# Side-chain replacements in a nanobody designed against an Apibacter DUF1508 protein

The target was a DUF1508 domain-containing protein from Apibacter.

Target sequence: MIYPRNNKKFYFEIDKNEDNLFYFQLKDEEGNIYLERGAYTYKTNCKHGIKSVIRNSKNRERFIIKQASNKKWTCSLTAGNGRAIAFTPYFKTKFRIEKFVEDLPRKVHLAKFSDKTKRIPQWTINN

Starting nanobody sequence: DVQLVESGGGLVQPGGSLRLSCAASESIDPSRSMAWYRQGPGEQRELVAVIDGRGFTDYADSVKGRFTISRDNAKNMVYLLMSNLRPEDTAVYYCNRGRRSPWGQGTQVTVSS

This is the structural model for those sequences.
Amino acid sequence: MIYPRNNKKFYFEIDKNEDNLFYFQLKDEEGNIYLERGAYTYKTNCKHGIKSVIRNSKNRERFIIKQASNKKWTCSLTAGNGRAIAFTPYFKTKFRIEKFVEDLPRKVHLAKFSDKTKRIPQWTINN
Amino acid sequence: DVQLVESGGGLVQPGGSLRLSCAASESIDPSRSMAWYRQGPGEQRELVAVIDGRGFTDYADSVKGRFTISRDNAKNMVYLLMSNLRPEDTAVYYCNRGRRSPWGQGTQVTVSS
Repeated sequence: MIYPRNNKKFYFEIDKNEDNLFYFQLKDEEGNIYLERGAYTYKTNCKHGIKSVIRNSKNRERFIIKQASNKKWTCSLTAGNGRAIAFTPYFKTKFRIEKFVEDLPRKVHLAKFSDKTKRIPQWTINN
Repeated sequence: DVQLVESGGGLVQPGGSLRLSCAASESIDPSRSMAWYRQGPGEQRELVAVIDGRGFTDYADSVKGRFTISRDNAKNMVYLLMSNLRPEDTAVYYCNRGRRSPWGQGTQVTVSS
């Protein structure tokens, strides 16, 4: 008998949209999105954004829950100067976003990195 | 599709300032990123500034600290405030929603002593 294991993996994914703008998303293996920020001109700015998320997510006070103009709830993660650096998805209720945010620091801590903008040349794979 | 009309270009001395405007023919999806591009003589069009639906901005290194992109969704406007202009900023400036949207006529910025 094999016990199911809930060893869900999380990763920061860097990708490039159809407009040639870089973005990152904190995702799990199923493609669920937990935090995101887009519209970077350069990949290096995007990587700096991920590092900022990792640093600031250790401080619970930097998660700011608010109701958006569409009447749904979202959370901003902020830097020390109050600037928003990433956002959660939208939720219908405050209770749902509060529960969602409660576990975000753990997911950020566990996350690995994935850069979907890189091609891996065959010669590097076979060594 | 949404038509985007650029304006506010002109002739300016080095160190000067200009504010470019981008008027949309209808409401812009508030979640859509908007960007300014430029194309200098004999050059390829380059991305200079972007603003996303949440108000995040990013810039090309060549304009960082001198240019500011902003948007006013209620007026269907996107702006580019250009400060401390240099001769190398001379270009036709375009606003765009991304590579799928048609390019407008652009607005000429000329920085010359």

All structures and effects on binding were computed rather than measured.

## 1. Positions 52 and 58

Replacing D with H at position 52 and D with Y at position 58, both in CDR2 (numbered sequentially), was predicted to be damaging. Binder D52 had only grazed the target, whereas D58 had packed against target Y40, T41 and N45 and hydrogen-bonded to T41 and N45. The variant could not be placed reliably, perhaps because tyrosine was too bulky for that polar site, although neither replacement was tested alone. The starting design remained the current lead.

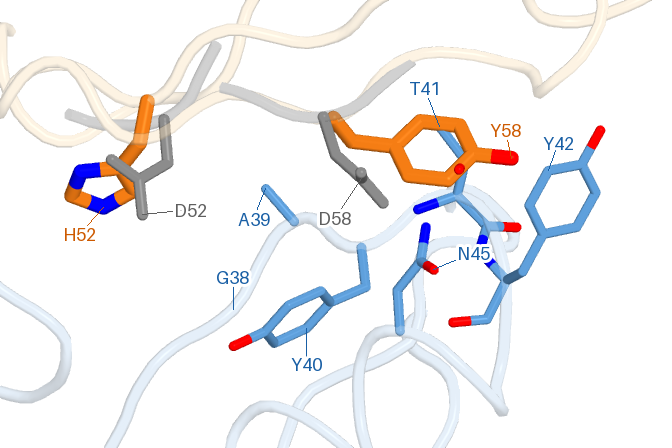
D to Y at position 58 and D to H at position 52, overlaid on the earlier pose near target Y40, T41 and N45, with old side chains gray, new ones orange and target residues blue. In every panel, a dashed line is a polar contact in that particular model; some don't hold up in repeat predictions, and the text doesn't count them.

## 2. Positions 33, 59, 99 and 100

This variant combined S to N at position 33, Y to F at position 59, R to F at position 99 and R to K at position 100, and was predicted to be damaging. In CDR3, R99 had hydrogen-bonded to target E18 and D19, and R100 had formed a salt bridge with E18. Binder S33, in CDR1, had made only marginal contact, and Y59 had bound target T41 through its backbone. No convincing pose emerged. Phenylalanine at 99 could not donate arginine's side-chain hydrogen bond, one possible cause among several.

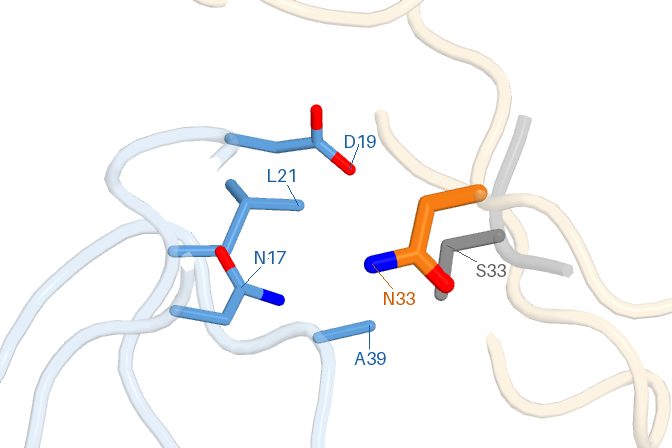
S to N at position 33, near target N17, D19, L21 and A39.

## 3. Positions 50, 52, 56 and 99

A damaging effect was predicted for V to F at position 50, D to E at position 52, F to T at position 56 and R to S at position 99. Binder V50 had rested against target A39, and binder F56 against target R37. With both altered alongside CDR3, the binding mode became uncertain, and no single replacement could be blamed.

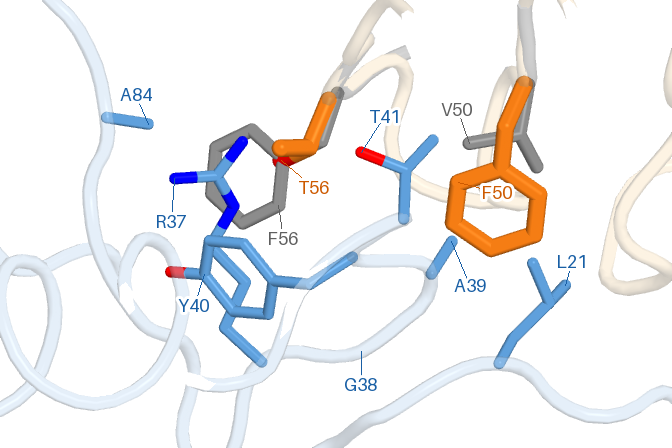
F to T at position 56 and V to F at position 50, overlaid on the earlier pose near target L21, R37 and A39.

## 4. Positions 54 and 59

Together, R to S at position 54 and Y to I at position 59 were predicted to be damaging. In CDR2, R54 had lain against target F87 and Y90 while hydrogen-bonding to the backbone of target T88. The variant had no dependable pose. Serine was probably too short for these contacts, although branched isoleucine might also have disturbed the backbone bond to target T41.

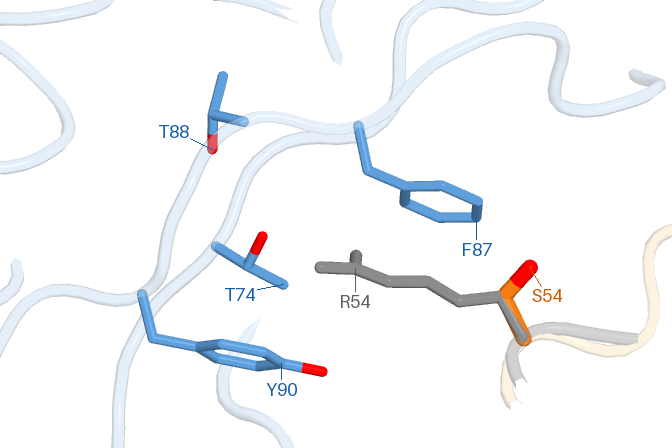
R to S at position 54, overlaid on the earlier pose near target F87, T88 and Y90.

## 5. Position 98

The single replacement G to K at position 98 was predicted to be damaging. This CDR3 glycine had only brushed target D19, so lost contacts did not explain why the variant lacked a clear pose. The loop may have needed glycine's conformational freedom, or had no room for a long side chain.

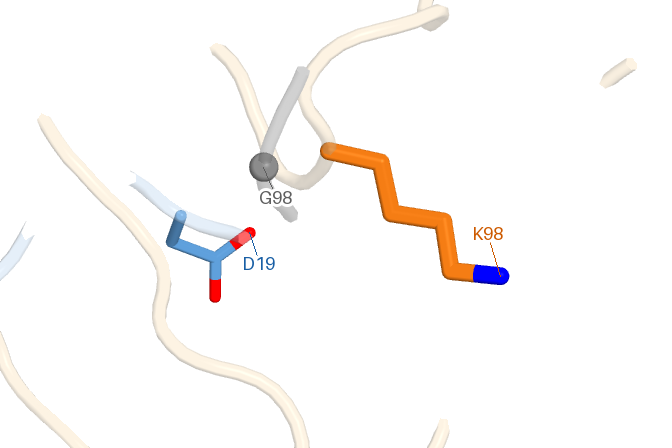
G to K at position 98, beside target D19.

## 6. Position 54

Changing R to M at position 54 was predicted to be damaging, and left the complex poorly defined. Methionine offered a flexible chain that could in principle lie against target F87 and Y90, but lacked the guanidinium group that had bonded to the target T88 backbone. Hydrophobic bulk alone therefore seemed insufficient here.

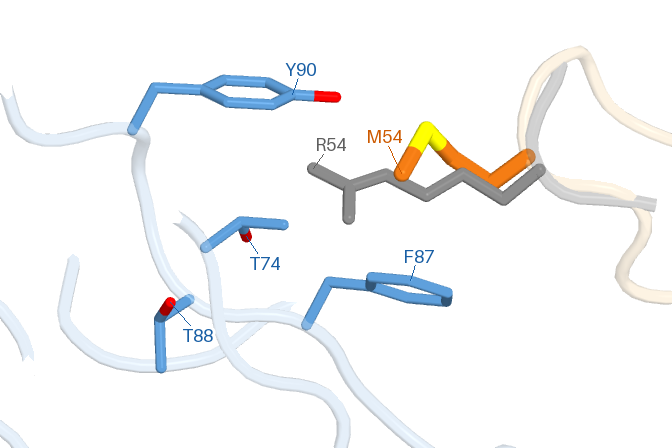
R to M at position 54, near target T74, F87, T88 and Y90.

## 7. Position 50

On its own, V to F at position 50 was predicted to be damaging. The compact CDR2 valine had fitted against target A39, and with phenylalanine no reliable arrangement was found. The ring probably crowded a spot where the two proteins approached closely.

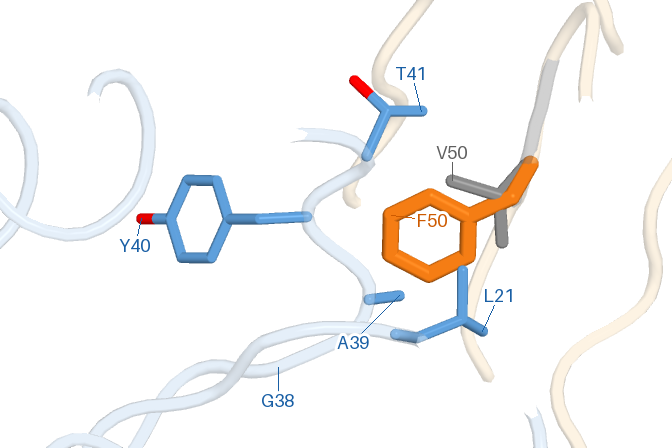
V to F at position 50, overlaid on the earlier pose near target L21, A39 and T41.

## 8. Positions 52 and 99

The pairing of D to E at position 52 with R to L at position 99 was predicted to be damaging. Glutamate kept the charge but lengthened a side chain close to target G38 and A39, while leucine could not reproduce arginine's hydrogen bond to the target E18 backbone. Either might account for the absence of a trustworthy pose.

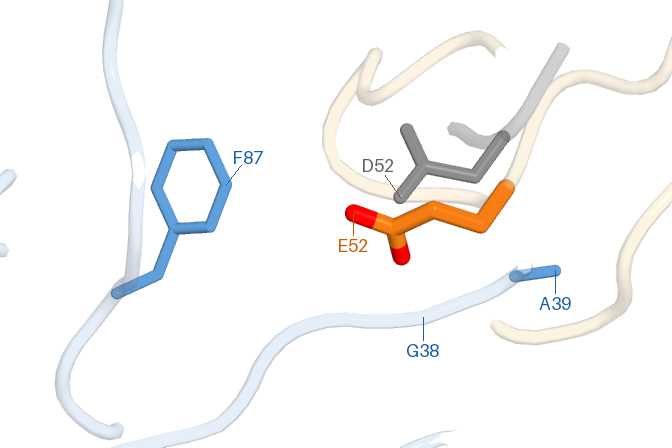
D to E at position 52, near target G38, A39 and F87.

## 9. Positions 33, 52, 56 and 59

The replacements S to Y at position 33, D to L at position 52, F to S at position 56 and Y to D at position 59 were jointly predicted to be damaging. They added bulk near target A39 and removed the ring that had contacted target R37. The variant could not be positioned with confidence, and the individual effects were inseparable.

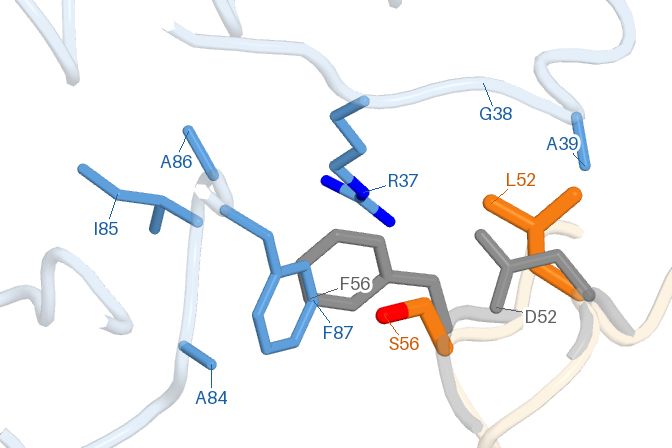
F to S at position 56 and D to L at position 52, overlaid on the earlier pose near target R37, A39 and F87.

## 10. Positions 54 and 100

With R to M at position 54 and R to F at position 100, the predicted effect was damaging and the pose unresolved. Phenylalanine could not keep the salt bridge to target E18, but the methionine had already been unfavorable alone, so little could be inferred about position 100.

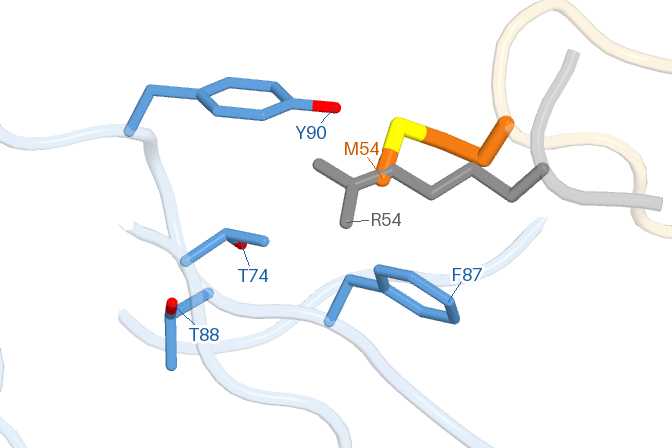
R to M at position 54, beside target T74, F87, T88 and Y90.

## 11. Positions 52 and 99

Combining D to E at position 52 with R to S at position 99 was predicted to be damaging. As in variant 8, no clear binding mode appeared. Serine was polar but probably too short to reach the target E18 backbone; equally, the glutamate shared by both variants could have been responsible.

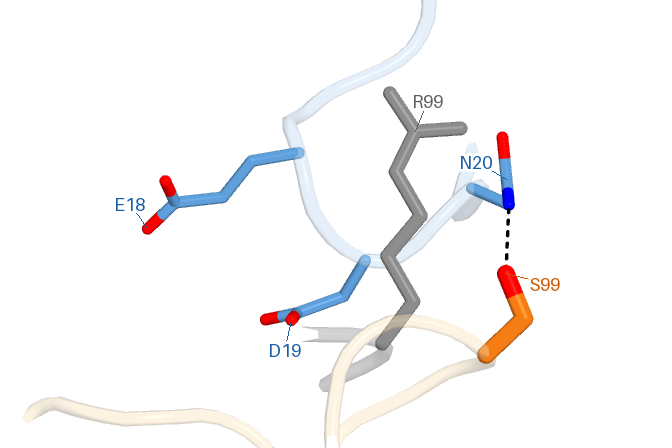
R to S at position 99, near target E18, D19 and N20.

## 12. Position 56

The replacement F to P at position 56 was predicted to be strongly advantageous. Phenylalanine had packed against target R37, whereas proline contacted both R37 and F87. Its compact ring may have fitted this surface better, and its restricted backbone may have steadied the adjoining CDR2 segment, which hydrogen-bonded to target R37 and T41. This variant became the current lead.

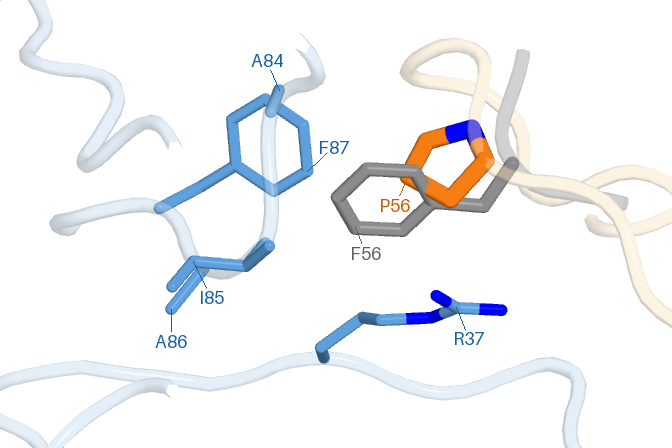
F to P at position 56, near target R37, A84 and F87.

## 13. Positions 51, 54, 56 and 58

Relative to the new lead, I to F at position 51, R to K at position 54, P to L at position 56 and D to K at position 58 were predicted to be severely damaging. Binder I51 had scarcely touched target A39, but the other positions had all packed against the target, and no credible pose remained. Plausible causes included losing the proline and putting lysine, a hydrogen-bond donor, where aspartate had accepted bonds from target T41 and N45.

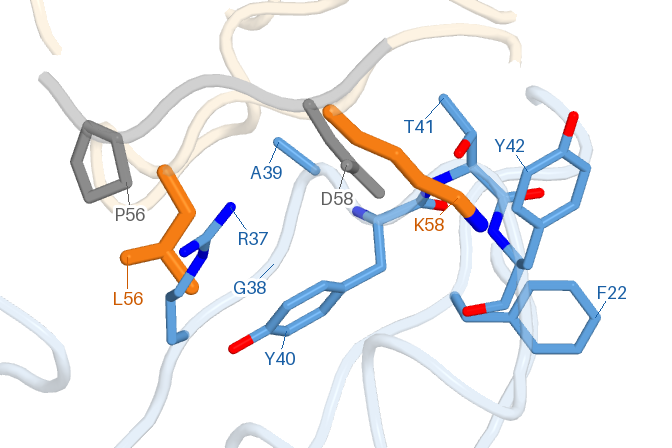
D to K at position 58 and P to L at position 56, overlaid on the earlier pose near target R37, Y40 and T41.

## 14. Position 100

Exchanging R to K at position 100 was predicted to be tolerated, with essentially no change. In the current lead, binder R100 only skimmed target E18, no longer forming its original salt bridge, and lysine made no persistent contact. There was apparently little to lose, and the lead was kept.

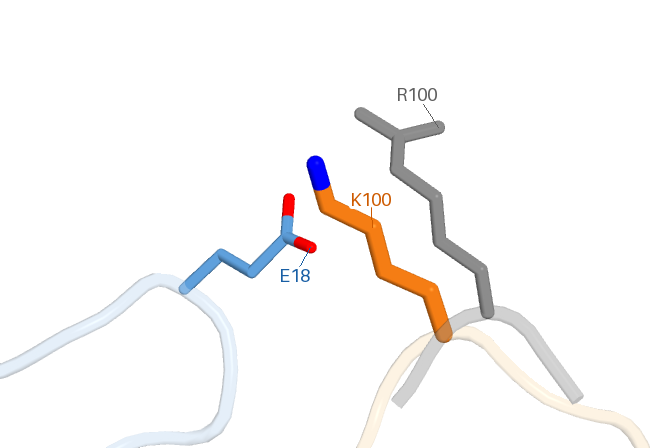
R to K at position 100 near target E18, with the old binder overlaid on the new pose.

## 15. Position 57

A damaging outcome was predicted for T to E at position 57. The backbone hydrogen bond from this CDR2 position to target R37 survived, and glutamate added a salt bridge to target R83, so the contacts did not explain the result. Threonine's preference for an extended backbone may have mattered more than the new charge pair.

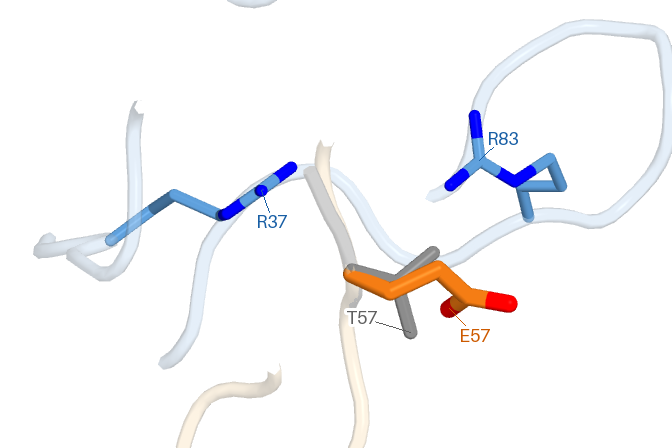
T to E at position 57, with target R37 and R83.

## 16. Positions 33, 52, 53 and 100

The combination of S to N at position 33, D to N at position 52, G to S at position 53 and R to K at position 100 was predicted to be advantageous. Binder N33 lightly touched target N17 in addition to L21 and A39, and binder N52 packed against target A39 as aspartate had. Neither S53 nor K100 contacted the target steadily.

These small differences gave no clear explanation. A neutral amide at 52 might have been easier to bury than a carboxylate, but only the lysine had been tested alone, without effect. All four replacements entered the current lead.

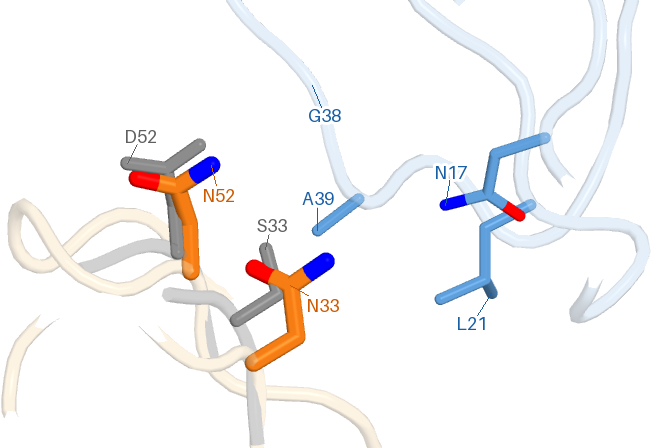
D to N at position 52 and S to N at position 33, near target N17, L21, G38 and A39.

## 17. Positions 33, 50, 52 and 54

Introducing N to P at position 33, V to L at position 50, N to P at position 52 and R to Y at position 54 was predicted to be highly damaging. In the current lead, binder V50 packed against target L21 and A39, while binder R54 lay on target F87 and Y90 and hydrogen-bonded to T74, T88 and Y90. The variant had no well-defined pose. Tyrosine was unlikely to reproduce that network, and the prolines or the larger leucine may have distorted the binding surface.

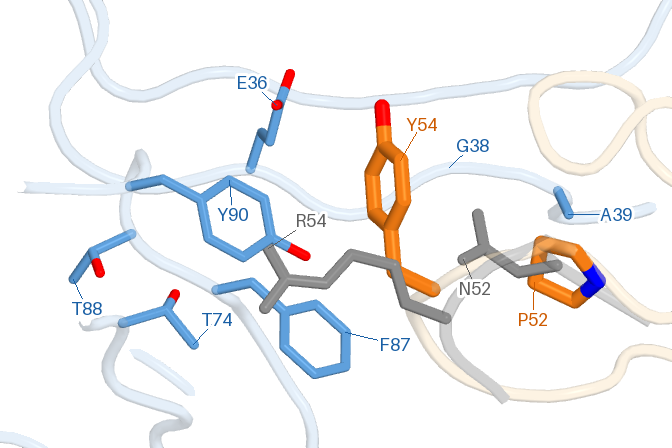
R to Y at position 54 and N to P at position 52, overlaid on the earlier pose near target A39, T74, F87 and Y90.

## 18. Positions 30 and 34

Two CDR1 replacements, P to D at position 30 and M to G at position 34, were predicted to be advantageous. Neither position contacted the target consistently, before or after. In CDR3, however, K100 gained packing against target E18 and a backbone hydrogen bond to target D19, while binder R99 stopped packing against D19. The benefit was probably indirect, perhaps through a shift in the loops, and could not be assigned to either replacement. Both were retained.

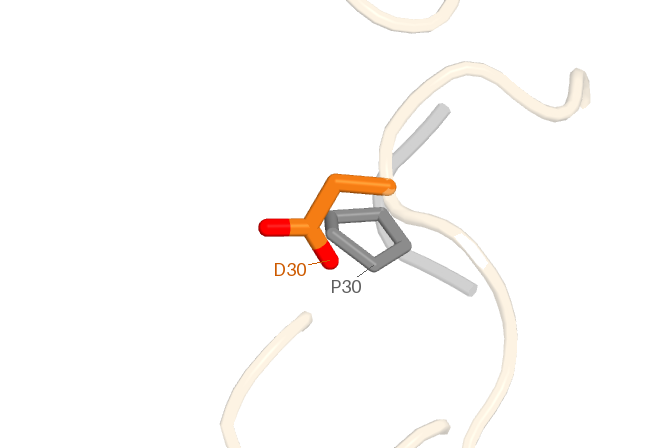
P to D at position 30, with no target residue near enough to be drawn.

## The final design and the target's preferences

Variant 18 was the best design overall, with predicted binding far better than that of the start. It carried the replacements from variants 12, 16 and 18.

Final nanobody sequence: DVQLVESGGGLVQPGGSLRLSCAASESIDDSRNGAWYRQGPGEQRELVAVINSRGPTDYADSVKGRFTISRDNAKNMVYLLMSNLRPEDTAVYYCNRGRKSPWGQGTQVTVSS

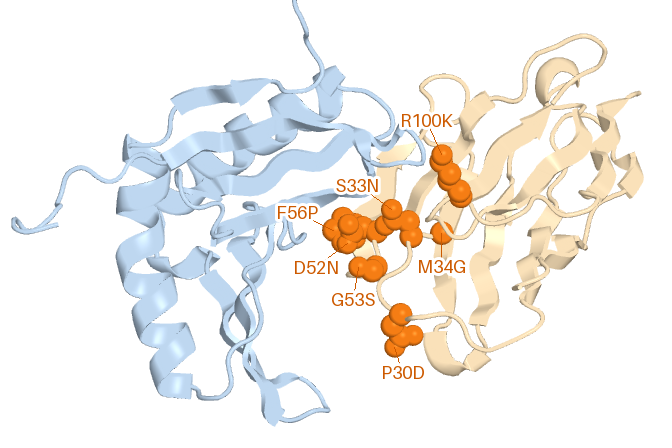
The final complex, with the target pale blue, the binder pale orange and side chains that differ from the start as orange spheres.

The predictions favored an interface carried by CDR2, running along target R37 to Y42. The backbones of binder T57, Y59 and framework D61 bonded to target R37, T41 and Y42, respectively, and framework L47 packed against T41. The favored side chains were a compact valine at 50 against target L21 and A39, arginine at 54 for both aromatic packing and hydrogen bonds, and proline at 56 against target R37 and F87. With less direct evidence, short polar residues suited positions 52 and 58: asparagine bonding to the target G38 backbone, and aspartate to target T41 and N45. In CDR3, R99 and K100 met the acidic target loop at E18 and D19, although lysine and arginine had been interchangeable at 100 when compared directly.

Single replacements argued against phenylalanine at 50, methionine at 54, glutamate at 57 and lysine at 98. Replacing binder D58, Y59 or R99 was also disfavored, but these were only ever changed alongside other positions.